The target was the iron-sulfur cluster assembly protein CyaY.

Target sequence: MKINESDFNHLVDATLEWVENYLDERDVDIDYETSAGILTLEFENGSKLIINRQAPVSQLWLAARSGGFHFDYDDEQKQWRWDKDGTTFCHILNQVCLEQGAFSSSDIDFCQE

Starting minibinder sequence: QIIIDEESYRKLKIIVNQVKKTYKILGLPITDDEKERLRRAGYILFGPGEDYEELIEELLKEQ

The two are predicted to dock like this:
Amino acid sequence: MKINESDFNHLVDATLEWVENYLDERDVDIDYETSAGILTLEFENGSKLIINRQAPVSQLWLAARSGGFHFDYDDEQKQWRWDKDGTTFCHILNQVCLEQGAFSSSDIDFCQE
Amino acid sequence: QIIIDEESYRKLKIIVNQVKKTYKILGLPITDDEKERLRRAGYILFGPGEDYEELIEELLKEQ
């Protein structure tokens, strides 16, 4: 574990802000609220997902209806990676938004680059 | 109950409380998968073979 707590918190904050900006720029029907460093998304159908952190173990955490996803930061590639198989945070976020939301996959792609 | 590593206990309590708060907001019961994740956090914080599993259950039942 090479990331100190301050750098970890900065990376998480940047990730939450990036998600918020993406939603704002796309004008999608996903409401969000950030409170105490926890980002809550609410879909039109009333279901929620939460993007949080577990600082003592240096993990970004995505809690969705289908389950929890915990991510380690890959400092070499500058990406959060799911600790089970290395899938990136943006791919997992796409998957859970599609599963919980009323959107087709063509409306949202957090991995767009 | 003797707590040998106060810092590890504090970190575990932070994690357990975050999980409880998160699932309260979601309106869902804490999943078995998330409980397994708590055990893995306990392993990271305390090492193998100790009472952190029982401690996790006690913390989960509080409030």

All structures and binding effects described here were computed rather than measured.

## Candidate 1: Thr22Tyr

With Thr22Tyr, the binder's predicted association with the target deteriorated. The threonine, in helix 1, had rested against target Ile50 and Trp61, whereas the mutant could not be placed reliably. An aromatic ring may not have fitted against those strands.

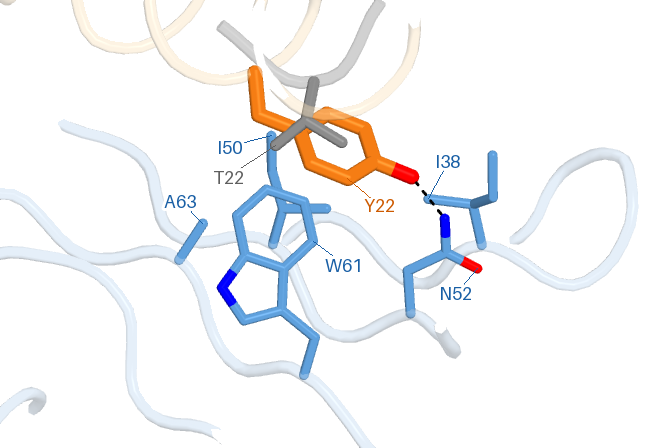
Thr22Tyr near target Ile50, Asn52 and Trp61, with the old side chain gray, the new one orange and target residues blue. Throughout, dashed lines are the polar contacts of just the one model drawn; the description keeps to bonds found in a majority of the models.

## Candidate 2: Val19His, Asp33Trp, Arg37Met

The prediction for Val19His, Asp33Trp and Arg37Met was poorer binding. In helix 1, Val19 had touched target Trp61, while Asp33 and Arg37 in helix 2 had formed salt bridges to target Lys84 and Asp83, respectively. Removing those charges may have hurt, but no trustworthy complex emerged to check.

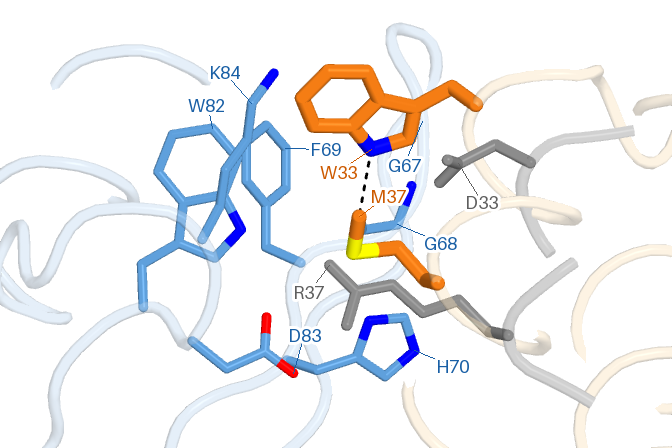
Asp33Trp and Arg37Met near target His70, Asp83 and Lys84.

## Candidate 3: Gln18Asn

Gln18Asn was expected to raise affinity, and this candidate became the parent sequence. The shorter amide in helix 1 kept its hydrogen bond to the target's Arg53 backbone and added one to Gln54. Binder Thr22 and the Ile15 backbone gained hydrogen bonds to target Asn52 and Gln54, respectively. The helix apparently sat better, despite lost packing on target Val57.

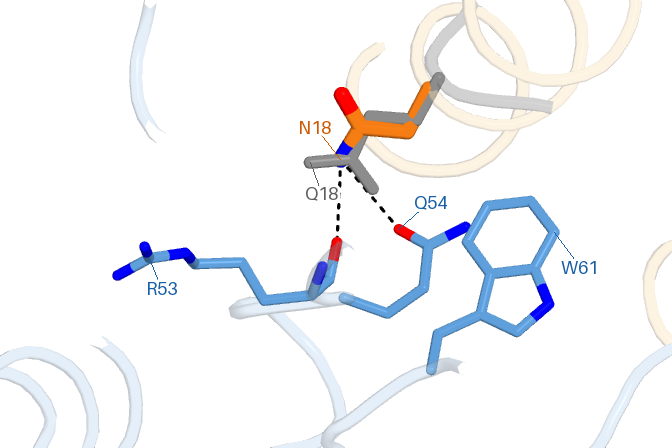
Gln18Asn beside target Arg53, Gln54 and Trp61.

## Candidate 4: Thr22Leu, Arg37Asp

Carrying Thr22Leu and Arg37Asp, the binder formed a weaker modelled interaction than the parent sequence. Leucine reached target Ile38 and Ala63 but gave up Trp61 and the Asn52 hydrogen bond. Aspartate moved the salt bridge from target Asp83 to Lys84. Either exchange could have been responsible.

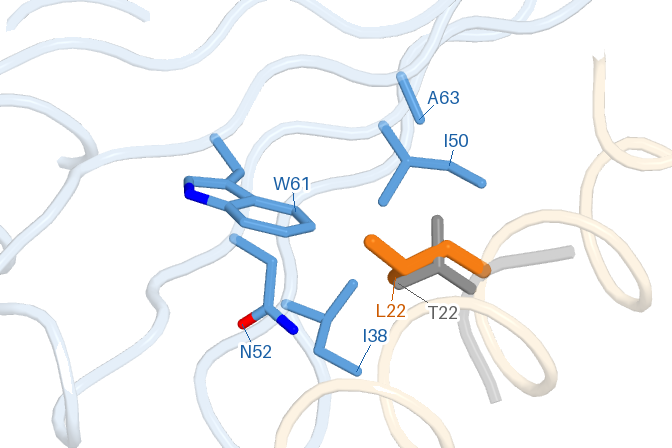
Thr22Leu among target Ile38, Ile50, Asn52, Trp61 and Ala63.

## Candidate 5: Ile15Leu, Leu26Glu

In the variant with Ile15Leu and Leu26Glu, the predicted interaction was weakened, and its geometry was uncertain. Along helix 1, Ile15 had lain against target Gln54 and Pro56, and Leu26 against Lys48, Ile50 and Ala63. Burying a carboxylate in that largely nonpolar second patch was plausibly costly, though neither mutation was tested alone.

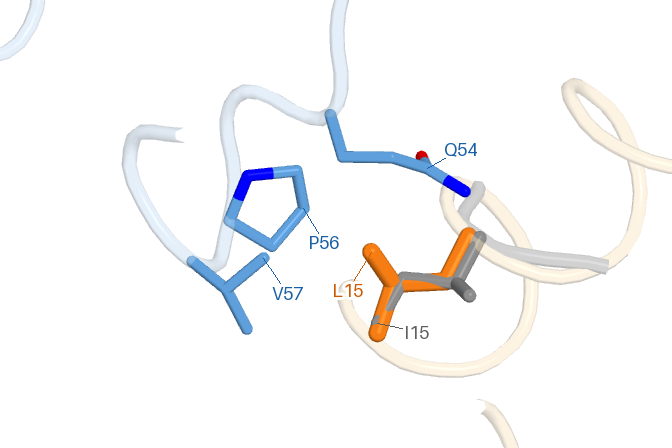
Ile15Leu near target Gln54, Pro56 and Val57.

## Candidate 6: Arg37Trp, Tyr43Glu

Modelled with the target, the variant carrying Arg37Trp and Tyr43Glu seemed a stronger binder, and both helix 2 mutations entered the parent sequence. Tryptophan surrendered the salt bridge to target Asp83 but kept His70, spread onto Gln54 and Val57, and hydrogen-bonded to Gln59. Position 43 made no lasting contact either way, so the broad indole ring was the likelier contributor.

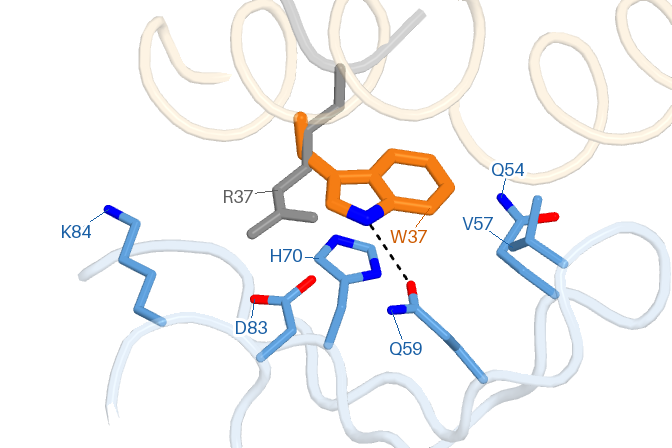
Arg37Trp among target Gln54, Val57, Gln59 and His70.

## Candidate 7: Ile25Glu

With Ile25Glu, the computed association seemed to hold, and the parent sequence stayed as it was. This helix 1 glutamate still leaned on target Ile50 and added a salt bridge to Lys48. The cost of desolvating the charges may have cancelled their attraction.

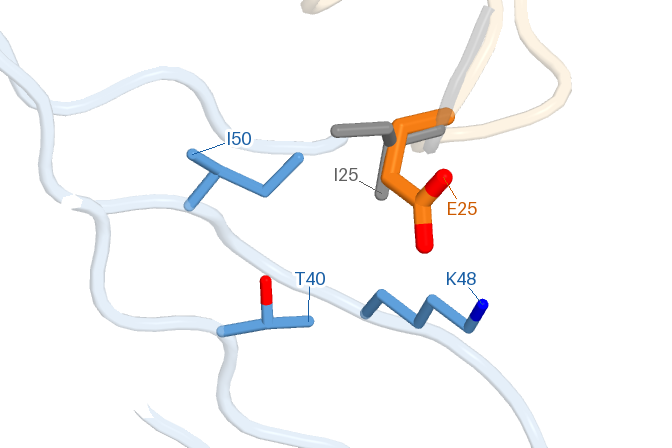
Ile25Glu beside target Thr40, Lys48 and Ile50.

## Candidate 8: Val19Trp, Thr22Val, Asp33His

For Val19Trp, Thr22Val and Asp33His, predicted binding deteriorated sharply, with no dependable placement of the binder. Valine lacked the hydroxyl that had bonded to target Asn52, tryptophan added bulk beside target Trp61, and histidine replaced a hydrogen-bond partner of the target's Gly68 backbone. Their effects could not be separated.

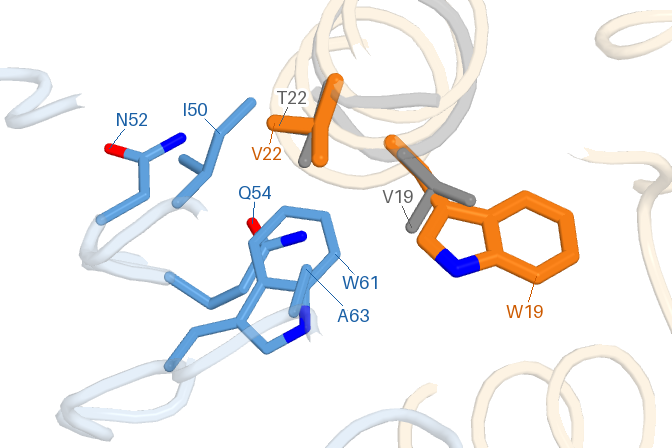
Thr22Val and Val19Trp near target Ile50, Asn52 and Trp61.

## Candidate 9: Tyr23Arg

Tyr23Arg in helix 1 was expected to lower affinity greatly. Tyrosine had packed against target Trp61, whereas arginine hydrogen-bonded to the backbone of target Ala64 and Arg65. Binder Glu34 also lost its hydrogen bond to Trp61. The new polar contacts were apparently a poor substitute for aromatic packing.

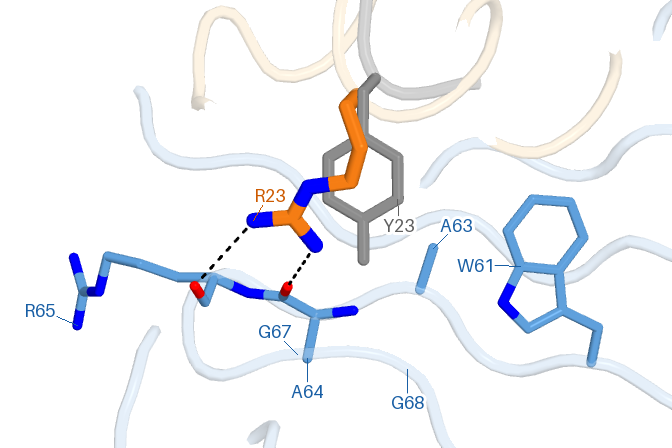
Tyr23Arg near target Trp61, Ala64 and Arg65.

## Candidate 10: Leu26Phe, Arg40Leu

Carrying Leu26Phe and Arg40Leu, the binder had a far weaker predicted interaction than the parent sequence. Phenylalanine lost target Leu49 and reached Ala64 and Arg65, while binder Leu28 came off Arg65, perhaps through crowding. In helix 2, Arg40 had only grazed target Asp83 and Lys84, and leucine there found no regular partner, but the lost charge could also have mattered.

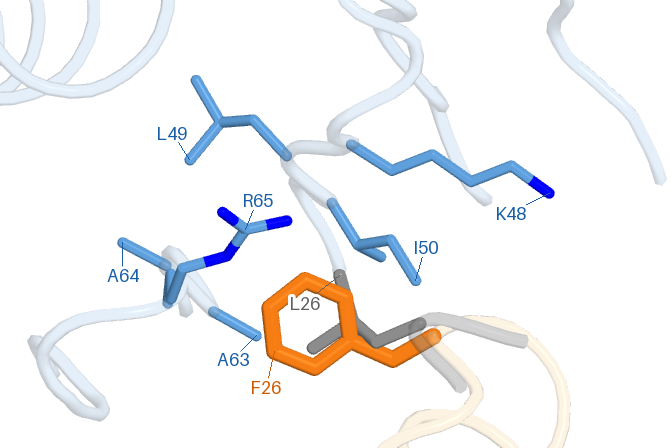
Leu26Phe among target Lys48, Leu49, Ile50, Ala63 and Arg65.

## Candidate 11: Asp33Glu, Ile44Lys

In the variant with Asp33Glu and Ile44Lys, the modelled interaction was preserved, leaving the parent sequence unchanged. Glutamate lost the hydrogen bond to target Gly68 and merely brushed Gly67, while lysine maintained the packing on target Val57. Both helix 2 positions seemed fairly tolerant.

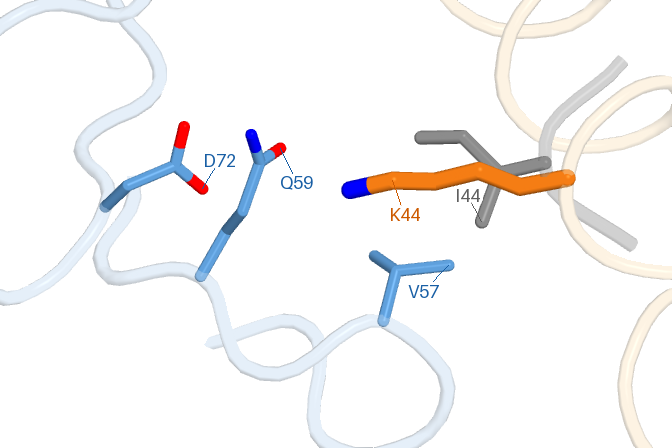
Ile44Lys near target Val57, Gln59 and Asp72.

## Candidate 12: Thr22Arg, Trp37Glu

In the model, the variant with Thr22Arg and Trp37Glu seemed a much weaker binder and found no convincing orientation. A long cation replaced the threonine by target Ile50, Asn52 and Trp61, and an acid replaced the indole on target Gln54, Val57 and His70. Either could have disrupted the packing.

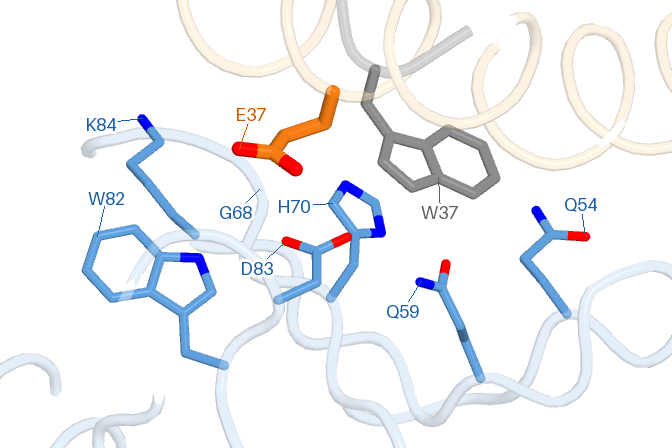
Trp37Glu near target Gln54, Gln59, His70 and Asp83.

## Candidate 13: Ile25Glu, Ala41Met, Ile44Lys

With Ile25Glu, Ala41Met and Ile44Lys, the predicted association improved, and all three joined the parent sequence. Glu25 again paired with target Lys48. In helix 2, methionine reached target Val57, which alanine had not, while Lys44 left Val57 and lay near the like-charged target Lys2. Binder Trp37 gained a hydrogen bond to target Asp83. Since the other two mutations had appeared in neutral candidates, Met41 was a plausible source of the gain, though it was not isolated.

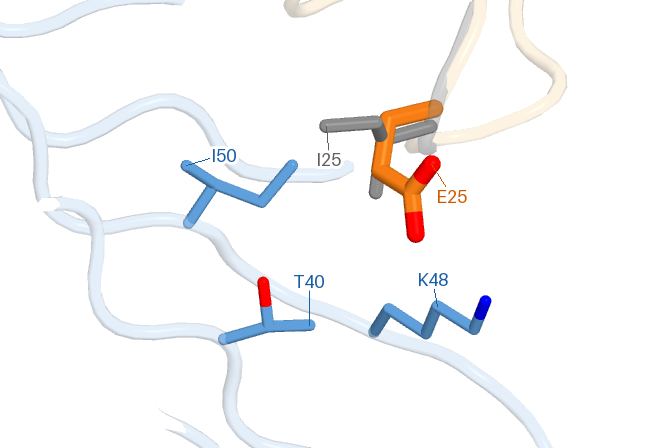
Ile25Glu with target Thr40, Lys48 and Ile50.

## Candidate 14: Ile15Val, Lys21Asp

For Ile15Val and Lys21Asp, computed binding held steady, and neither was retained. Valine, branched like isoleucine, preserved the packing on target Gln54 and Pro56 and the backbone hydrogen bond to Gln54. Position 21, also in helix 1, had no persistent target contact with either charge.

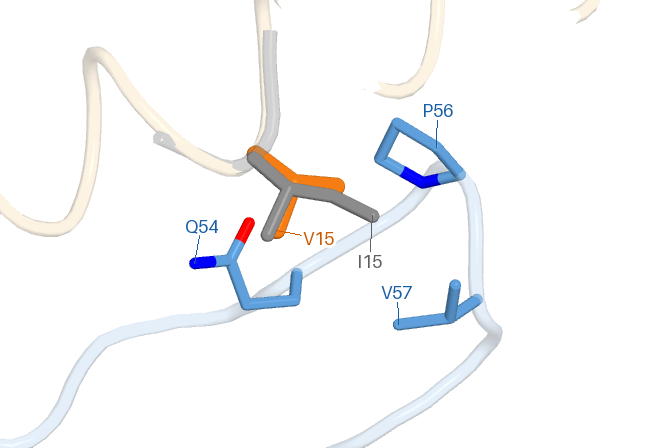
Ile15Val beside target Gln54, Pro56 and Val57.

## Candidate 15: Val19Tyr

Val19Tyr was expected to lower affinity. Tyrosine kept contact with target Trp61 and added packing and a hydrogen bond with His70, but binder Asp33 and Glu34 lost their respective hydrogen bonds to target Gly68 and Trp61. The larger ring may have made its contacts at its neighbours' expense.

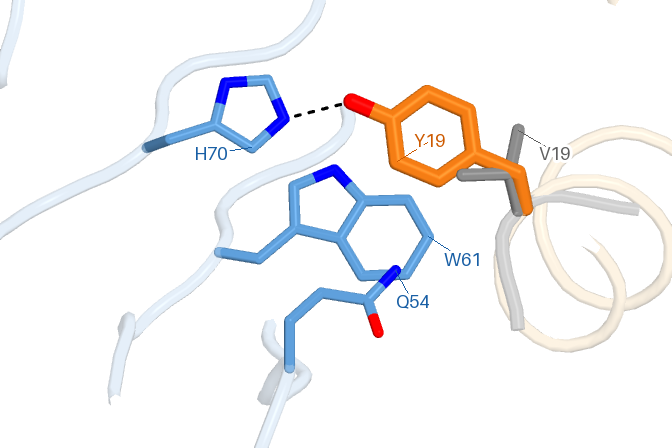
Val19Tyr near target Gln54, Trp61 and His70.

## Candidate 16: Ile3Gln, Ile4Tyr

Carrying Ile3Gln and Ile4Tyr, the binder matched the parent sequence in predicted strength and did not replace it. These N-terminal loop positions did not engage the target before or after. The same Asp33 and Glu34 hydrogen bonds disappeared here too, so their loss alone probably did not explain the previous result.

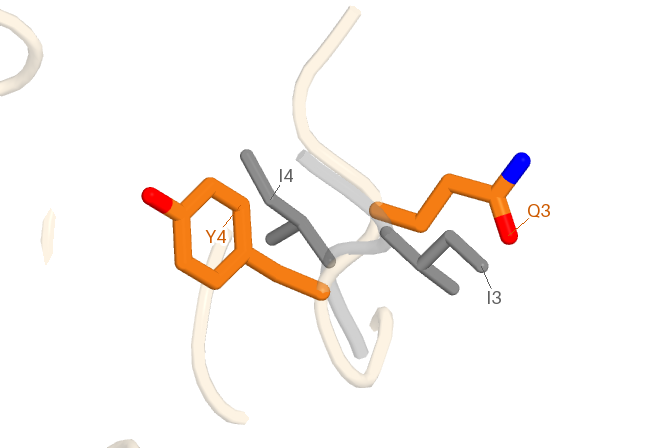
Ile3Gln and Ile4Tyr, with no target residue near enough to draw.

## Candidate 17: Ile15Val, Asn18Asp, Asp33Asn

In the variant with Ile15Val, Asn18Asp and Asp33Asn, the predicted interaction was weakened. Binder positions 15 and 18 both lost their hydrogen bonds to target Gln54, while Asn33 kept the one to target Gly68. Because Val15 had been tolerated earlier, suspicion fell on Asp18, whose carboxylate lacked the amide's hydrogen-bond donor.

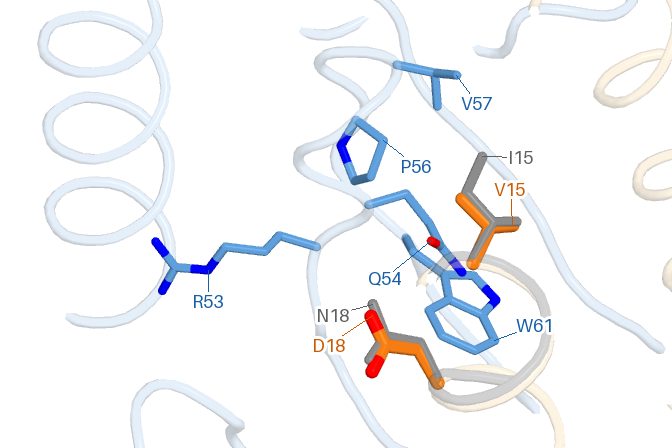
Ile15Val and Asn18Asp near target Arg53, Gln54, Pro56 and Trp61.

## The resulting design

Candidate 13 was the best overall, with far better predicted binding than the starting design. It carried Gln18Asn, Ile25Glu, Arg37Trp, Ala41Met, Tyr43Glu and Ile44Lys.

Final sequence: QIIIDEESYRKLKIIVNNVKKTYKELGLPITDDEKEWLRRMGEKLFGPGEDYEELIEELLKEQ

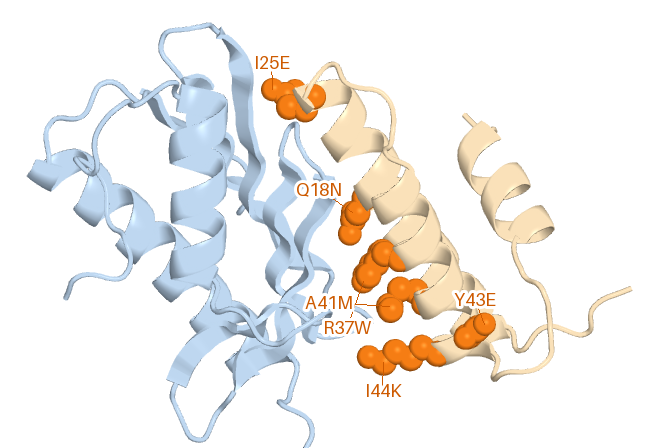
The final complex, with the target pale blue, the binder pale orange and side chains that differ from the start as orange spheres.

In helix 1, the predictions favored a close fit around target Ile50 and Trp61: a small nonpolar Val19, a compact, hydrogen-bonding Thr22, an aromatic Tyr23 and an aliphatic Leu26. Target Gln54 and Pro56 were best served by isoleucine or valine at binder position 15, with a short neutral amide at 18. In helix 2, the favored designs placed Trp37 against target His70 and Val57, with Met41 also covering Val57 and Glu34 hydrogen-bonding to target Trp61 and His70.

Binder positions 3, 4, 21, 25, 33 and 44 tolerated some change. The predictions argued against large rings at 19 or 22 and arginine at 23. Less directly, since these mutations came in combinations, they also disfavored charge or extra bulk at 26 and acids at 18 or 37. Additional contacts were generally not worth disturbing the packing around target Trp61.